A phenylalanine on a β-strand, flanked by other aromatic and aliphatic side chains, gives this binding site its character. It belongs to our target, a type I restriction endonuclease from Bacillota, of which the sequence may represent a single domain.

Target sequence: MELQEKMYQLRERIKSLKDNIETEEATKQSFILPFFQVLGYDVFNPLEFVPEFTADVGIKKHEKVDYAILRDGQPIILIEAKSCNEKLEKHDSQLFRYFGTTKSRFAILTNGIEYKFYSDLDQPNVMDSKPFYILNME

Starting minibinder, 71 residues: MKTLAEEAIEIFKEYGIDEEEAKEIVKKMEADEDNKFVLRLFVLFLKEEEGESSERFKEFFKRFVKKIMKQ

Co-folded model of the target and the binder:
């Protein structure tokens, strides 16, 4: 399947480049945005894939999630990104707060290598306390 | 090359779901981008390494499909 081959090529790119990338912005550009492109999202369309997303309600000043994927103007997936050199432990609290202020059904915490996928299957509009899947791209 | 739907149906059949039921599940999942997102993850990553995360994903997927088919 074309999707699986594109994902394999991205995995090879990650293995090749990870030791040369030190910043969150480089991680976003080189690893994270390409992941969503492979999944079929137009990451450069600000009506579909919104950088520095601020939810409409209850947001404290200067708090944003790194990206949101929108459908018909509504967020469906919230994405928080870290540098590929950071571990993801204890980084889900901001995402948990933002999730509760939107109608989004999914949240993703990632450093471009590891992806933690969350939903609200236990209680609508409340991010589940544990990810339903943890993916390693290496 | 197989489509996402075709690949998903094959995986469902490997898990003992009959072809007609698999087609209904896939049709319902592809009708909504939220559900289609989960279907993409399922097709791409379900057969990867065995482990706690893979088992949790399988349990999540069963619950997710059951909820969608009840709507």
């Amino acid at each position: 399947m074309e999707l699986q081959e594109k994902m394999y090529q991205l995995r090879e790119r990650i293995k090749s480049l990870k030791d040369n990338i030190e910043t969150e912005e480089a991680t976003k550009q080189s690893f994270i945005l390409p992941f969503f492109q492979v999944l079929g999202y137009d990451v450069f369309n600000p009506l579909e894939f919104v950088p520095e997303f601020t939810a409409d309600v209850g947001i404290k000043k200067h708090e944003k999630v790194d990206y949101a994927i929108l459908r018909d103007g509504q967020p469906i997936i919230l994405i928080e990104a870290k540098s590929c050199n950071e571990k993801l432990e204890k980084h889900d609290s901001q995402l948990f707060r933002y999730f509760g202020t939107t109608k989004s059904r999914f949240a993703i915490l990632t450093n471009g290598i590891e992806y933690k996928f969350y939903s609200d299957l236990d209680q609508p509009n409340v991010m589940d306390s544990k990810p339903f899947y943890i993916l390693n791209m290496e | 090359m197989k489509t996402l739907a075709e690949e998903a149906i094959e995986i469902f059949k490997e898990y003992g779901i009959d072809e007609e039921e698999a087609k209904e599940i896939v049709k319902k999942m592809e009708a909504d981008e939220d559900n289609k997102f989960v279907l993409r993850l399922f097709v791409l990553f379900l057969k990867e390494e065995e482990g706690e995360s893979s088992e949790r994903f399988k349990e999540f997927f069963k619950r997710f499909v059951k909820k969608i088919m009840k709507q």

Nothing here comes from a binding experiment; every structure and outcome is computed.

That phenylalanine is the target's Phe132. With Phe106, Phe117 and Tyr133 it forms a hydrophobic surface, which continues onto Leu3 and Met7 of a target helix and is bordered by Arg11, Arg71 and Arg105. The binder covers this surface mainly with its helices 3 and 4. Each round modifies the current lead, initially the starting design, and replacements carry forward only if the variant improves on it.

Round 1 tests E48N/F57Y, a variant to drop, as it is predicted to bind worse. On binder helix 3, Glu48 forms a salt bridge with target Arg11, whereas the shorter, neutral asparagine finds no lasting partner. On helix 4, Tyr57 still lies against target Phe132 and Tyr133 but lacks the backbone hydrogen bond that Phe57 makes to Phe132. Either loss could matter.

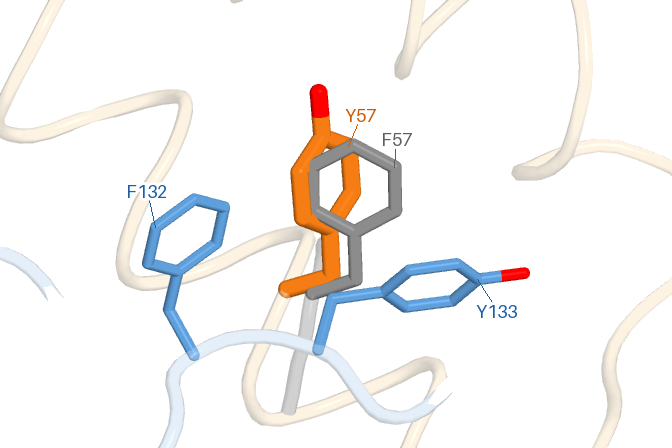
F57Y beside target Phe132 and Tyr133, with the old side chain in gray, the new one in orange and target residues in blue. These views use one predicted model apiece and draw its polar contacts as dashes; the description keeps to bonds found in a majority of the models.

If the binder is given L41Y in round 2, it is expected to bind far worse. Leu41, midway along helix 3, rests against target Phe117 and Phe132. The variant cannot be placed reliably on the target, so we can only infer that a larger ring with a polar hydroxyl fits poorly between these phenylalanines.

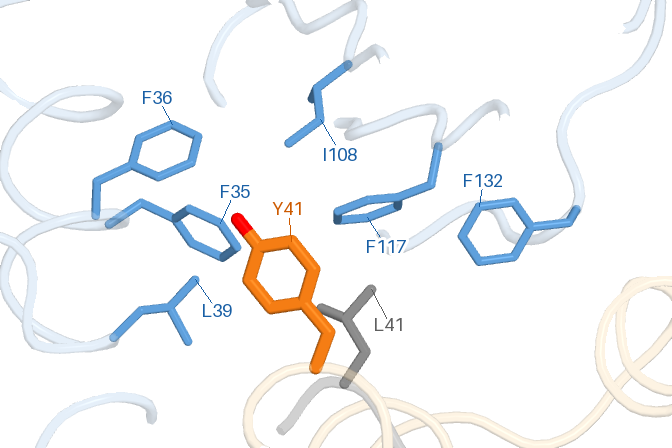
L41Y among target Phe35, Ile108, Phe117 and Phe132.

Round 3 brings R40K/F45L/F60G, and predicted binding deteriorates sharply. In the current lead, Arg40 hydrogen-bonds to target Tyr41 and the Leu39 backbone, Phe45 touches target Met7, Tyr133 and Leu135, and Phe60 covers target Ser119, Leu121 and Phe132. No trustworthy complex emerges for the variant. Removing two aromatic rings is a plausible cause, although the three replacements cannot be separated here.

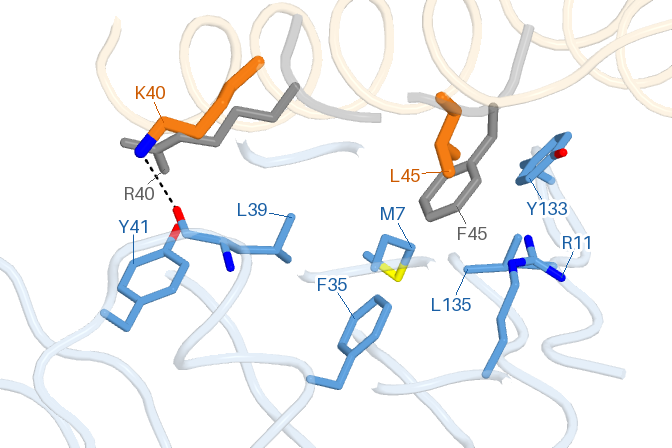
F45L and R40K with target Met7, Leu39, Tyr41, Tyr133 and Leu135.

Modelled with the target, the F45M variant of round 4 appears to be a weaker binder. Phe45 on binder helix 3 spans from the target's helical Met7 to its strand residues Tyr133 and Leu135, while methionine retains only Tyr133. Hydrophobicity alone seems insufficient, and the breadth of the ring probably matters.

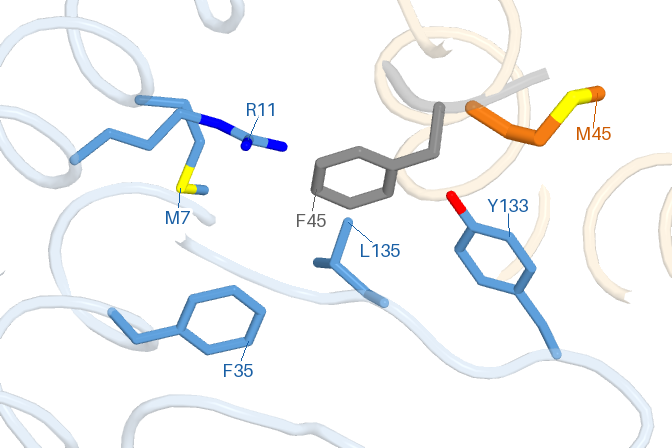
F45M facing target Met7, Tyr133 and Leu135.

According to the prediction for round 5, L44V/F60R binds far worse than the current lead. Valine shortens the binder side chain that meets target Leu3, Gln4 and Met7, and arginine brings a charge to the position facing target Leu121 and Phe132. Both could spoil the packing, but the modelled arrangement is too uncertain to show new contacts.

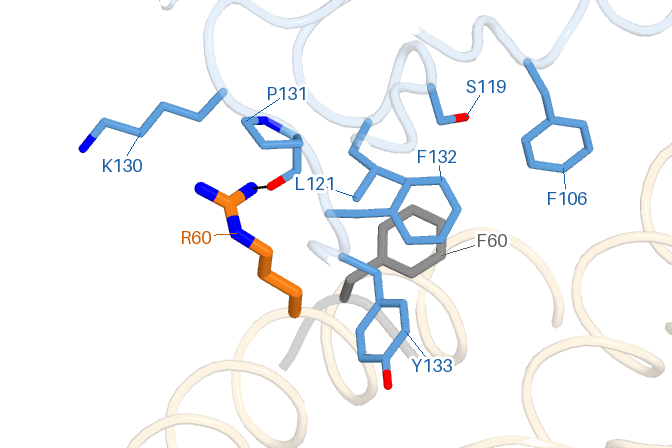
F60R near target Phe106, Ser119, Leu121 and Phe132.

Round 6 tries F45M/E48A, which is dropped for weaker predicted binding. The binder's Met45 again reaches only target Tyr133, and Ala48 has no carboxylate to pair with target Arg11. Because F45M is unfavorable by itself, we cannot tell what the salt bridge is worth.

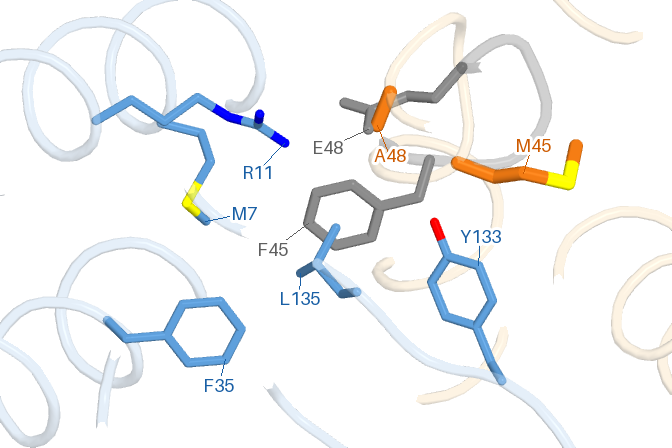
F45M and E48A with target Met7, Arg11, Tyr133 and Leu135.

Given R40K in round 7, the binder is expected to bind better, and this variant becomes the current lead. Lys40 on helix 3 gives up arginine's hydrogen bond to target Tyr41, keeps the one to the Leu39 backbone, and now nestles against target Leu3 and Leu39. Its slim hydrocarbon stem may suit these leucines while its amine satisfies the backbone. Binder Leu4 also gains contact with target Met1.

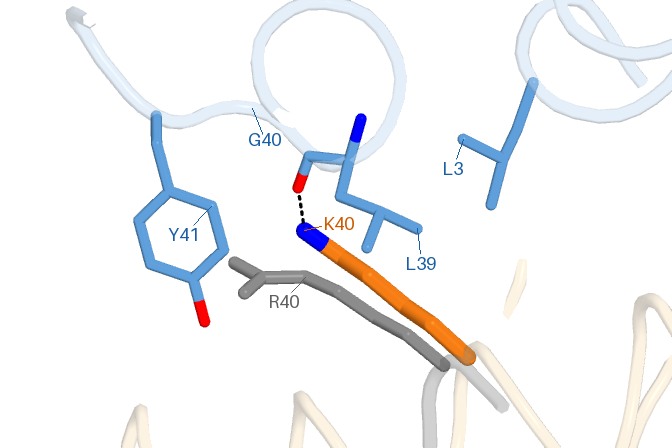
R40K beside target Leu3, Leu39 and Tyr41.

Round 8 introduces S53N/F60H, both on helix 4; relative to the current lead, computed binding improves, and both carry forward. Like serine, Asn53 touches target Tyr133 and hydrogen-bonds to the Ile134 backbone, but it also packs against Ile134. The binder's His60 keeps a ring on target Leu121 and Phe132 and makes a hydrogen bond to Ser119. Nearby, binder Glu49 gains a hydrogen bond to target Tyr133. Neither replacement can claim the credit alone.

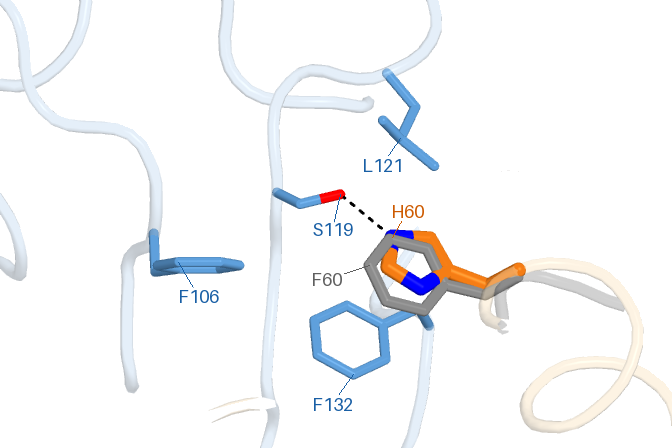
F60H with target Phe106, Ser119, Leu121 and Phe132.

In round 9, the modelled E33P/D34A/I68V variant looks like a weaker binder. At the start of helix 3, Pro33 sits closer against target Arg71 than glutamate does. Ala34 keeps contact with target Ile76 and Arg105 and adds Phe106, but forfeits aspartate's salt bridge to Arg71. Binder position 68 has no stable contact in either form. The lost charge pair is a reasonable suspect.

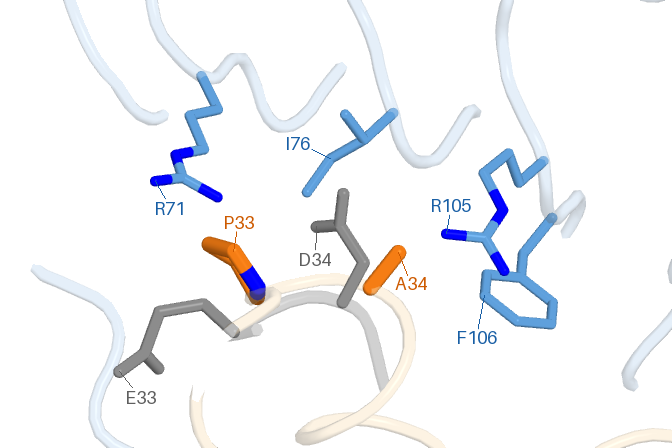
D34A and E33P near target Arg71, Ile76, Arg105 and Phe106.

The prediction for round 10 has L44G binding far worse than the current lead. Leu44 on helix 3 fills the space against target Leu3, Gln4 and Met7, whereas glycine only grazes the first two. The cost probably reflects lost hydrophobic packing, perhaps compounded by glycine's tendency to loosen a helix.

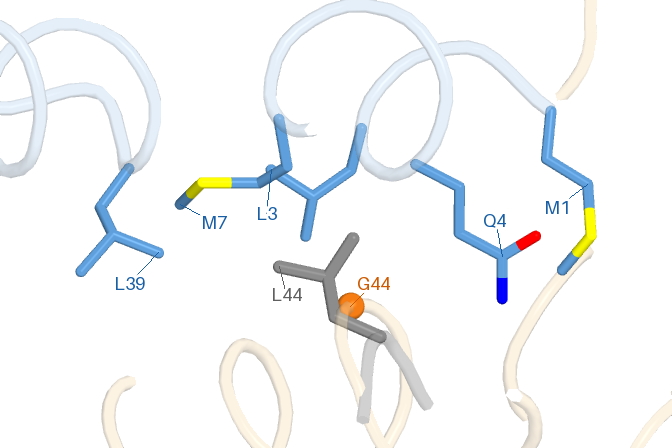
L44G opposite target Leu3, Gln4 and Met7.

Round 11 tests E33P/N35D/H60F, a keeper that is predicted to bind better and becomes the current lead. Pro33 leans on target Arg71, which glutamate scarcely reaches, and proline is often comfortable in a helix's first turn. Asp35 turns a hydrogen bond with target Arg105 into a salt bridge. The restored Phe60 trades histidine's hydrogen bond to target Ser119 for packing, still covering Leu121 and Phe132. Better charge pairing may contribute, but the gain belongs to the set.

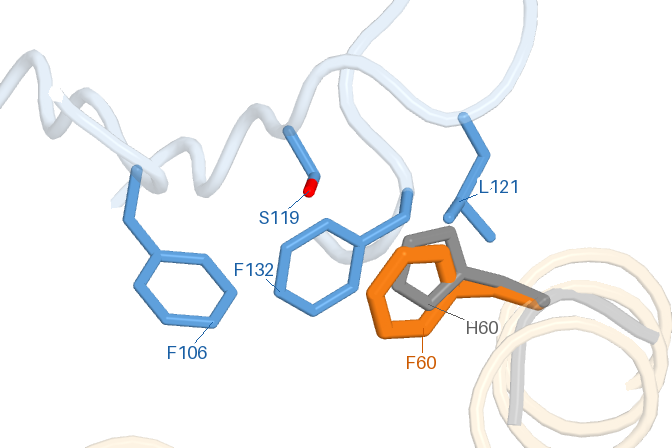
H60F against target Phe106, Ser119, Leu121 and Phe132.

If the binder receives E7Q/A31K/N53S in round 12, it is expected to bind far worse. Gln7 on helix 1 turns a glancing contact with target Gln4 into a hydrogen bond, and position 31 on helix 2 stays off the interface. Ser53 retains the bond to the target's Ile134 backbone but loses packing with Tyr133 and Ile134. The salt bridge from binder Asp32 to target Arg105 also disappears, possibly because of the neighboring Lys31. Since serine serves in earlier leads, it may not explain so large a fall.

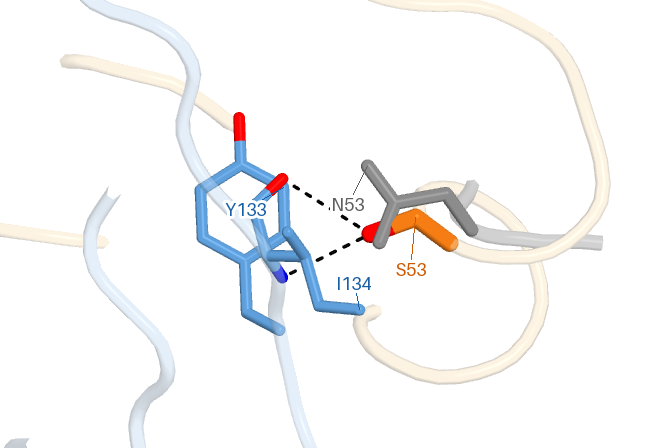
N53S alongside target Tyr133 and Ile134.

Round 13 places R56K/F60W on helix 4, and predicted binding deteriorates greatly. Arg56 sits near the like charge of target Lys130, while Lys56 just brushes Phe132. Trp60 keeps phenylalanine's partners and adds target Phe106 and a hydrogen bond to Ser119. However, binder Phe57 and Arg63 lose their hydrogen bonds to the backbones of target Phe132 and Leu121, respectively. The bulky indole may gain local contacts at the price of displacing its helix.

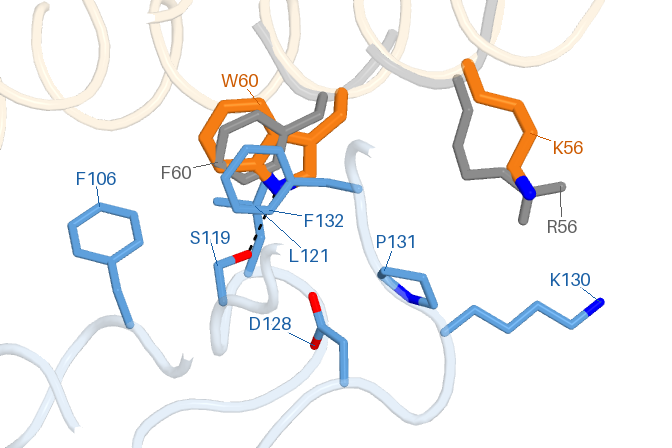
F60W and R56K with target Phe106, Ser119, Leu121, Lys130 and Phe132.

Modelled in complex, round 14's F45N variant seems a much weaker binder. Asn45 touches and hydrogen-bonds to target Tyr133 but leaves Met7 and Leu135, and binder Glu49 loses its own bond to that tyrosine. As with methionine, the side chain no longer spans the patch, and a polar contact apparently cannot compensate.

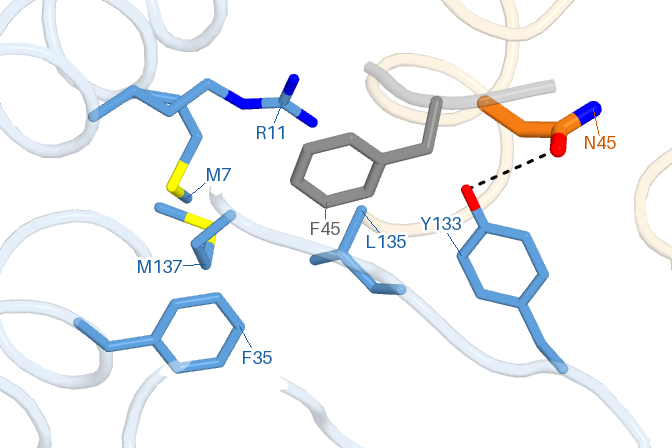
F45N among target Met7, Tyr133 and Leu135.

According to the prediction, round 15's F37V/L44F/F45W binds far worse than the current lead. On helix 3, Phe37 contacts target Leu39, Tyr41, Ile77, Phe106 and Phe117, of which valine keeps only Tyr41. Although larger than their predecessors, Phe44 loses target Leu3 and Trp45 loses target Met7. All three positions remain hydrophobic, which suggests that shape is the problem.

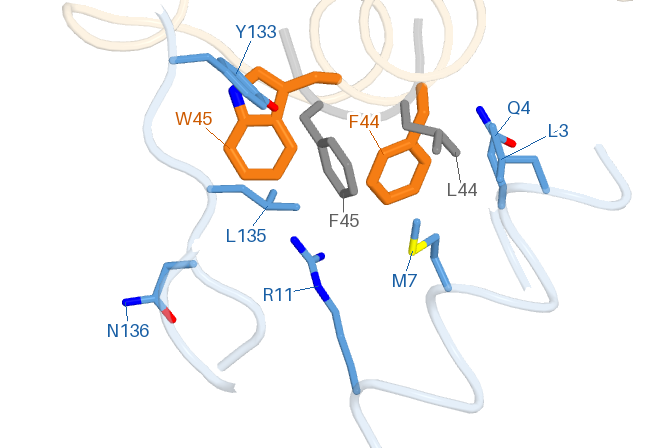
F45W and L44F with target Leu3, Gln4, Met7, Tyr133 and Leu135.

Round 16 offers D35L/K62H, a variant to discard, with weaker computed binding. Leucine at binder position 35 abandons the salt bridge to target Arg105 and finds nothing in exchange. Position 62 on helix 4 makes no persistent contact before or after, so the missing charge is the likelier explanation.

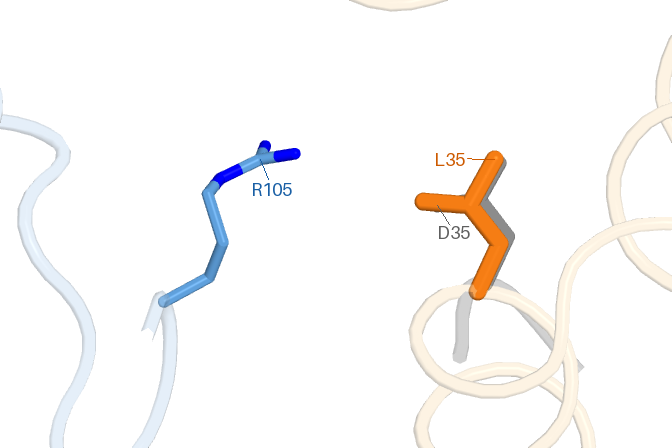
D35L next to target Arg105.

With D32N/V38A/K67E in round 17, the binder is expected to bind worse. Neutralizing its loop residue Asp32 removes a salt bridge to target Arg105, and Ala38 on helix 3 hardly reaches target Phe106, where valine rests. On helix 4, Glu67 loses lysine's faint contact with target Asp120 and Leu121. The bridge from binder Asp34 to target Arg71 goes too, so several losses may add up.

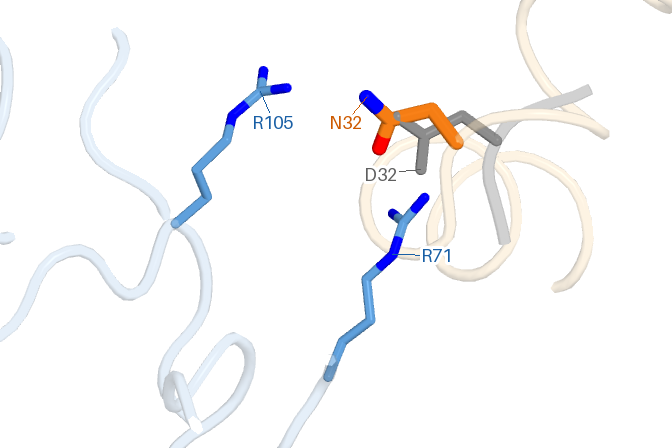
D32N near target Arg71 and Arg105.

Round 18 makes P33E/N53A/R56E; against the current lead, predicted binding falls steeply. Glu33 touches target Arg71 as proline does, but Ala53 loses both the packing with target Tyr133 and Ile134 and the backbone hydrogen bond. Glu56 removes the like-charge pairing with target Lys130, yet only skims that residue. Binder Asp32 and Asp34 also lose their salt bridges, so any relief from repulsion seems outweighed.

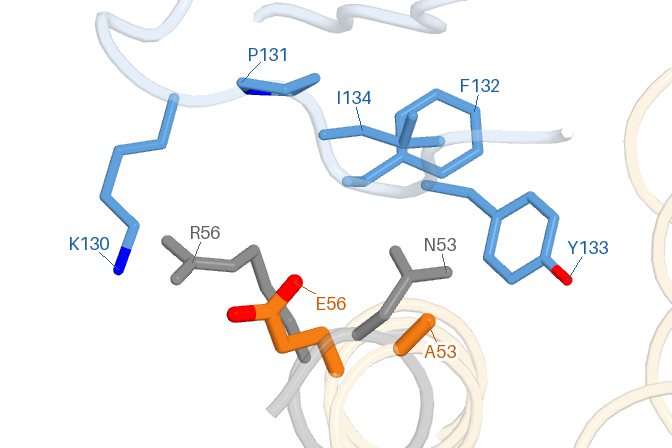
R56E and N53A along target Lys130, Phe132, Tyr133 and Ile134.

For round 19, the prediction is that D34Q binds worse than the current lead. Gln34 on helix 3 stays against target Ile76 and Arg105, adding contact with Phe106 and a hydrogen bond to the Ile76 backbone, but the salt bridge to Arg71 is gone. Alanine makes a similar trade in round 9, which suggests that charge is worth more here than extra contact.

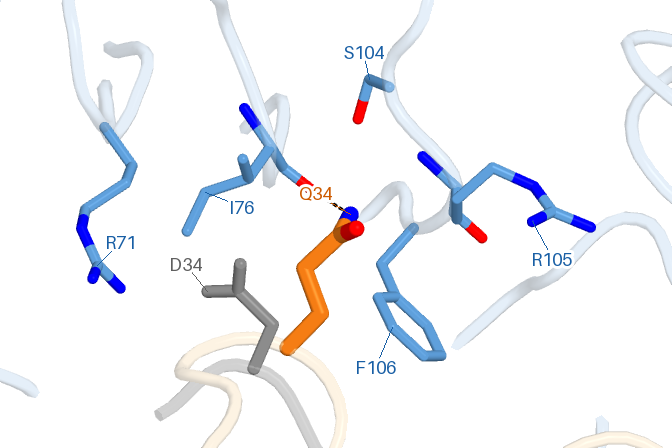
D34Q with target Arg71, Ile76, Arg105 and Phe106.

The best design overall is therefore the lead from round 11. It differs from the start by E33P/N35D/R40K/S53N and is predicted to bind far better, with a confidently modelled interface.

Final sequence: MKTLAEEAIEIFKEYGIDEEEAKEIVKKMEADPDDKFVLKLFVLFLKEEEGENSERFKEFFKRFVKKIMKQ

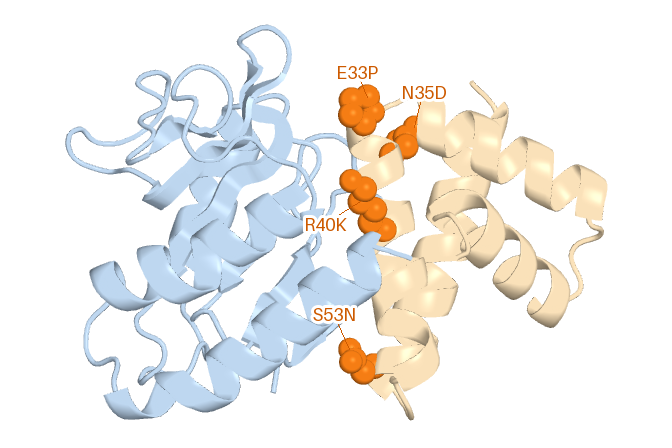
The whole final complex, with the target in pale blue, the binder in pale orange and side chains that differ from the start as orange spheres.

What does this target want from a binder? The predictions favor a closely fitted hydrophobic face on helix 3: Phe37 and Val38 at target Phe106, Leu41 at target Phe117 and Phe132, Leu44 at target Leu3 and Met7, and Phe45 across target Met7, Tyr133 and Leu135. Single replacements support the choices at 41, 44 and 45. On helix 4, they favor Phe57 and a modest ring at 60, phenylalanine or histidine, over target Phe132, though that evidence comes from combined replacements.

Around this core, the predictions favor Lys40 beside target Leu3 and Leu39, Asn53 at target Ile134, and Pro33 amid aspartates at 32, 34 and 35 that answer target Arg71 and Arg105, with Glu48 retained opposite target Arg11. They argue against neutralizing those acids, against shrinking or enlarging the core side chains, and against accepting new contacts at the expense of hydrogen bonds to the target's backbone.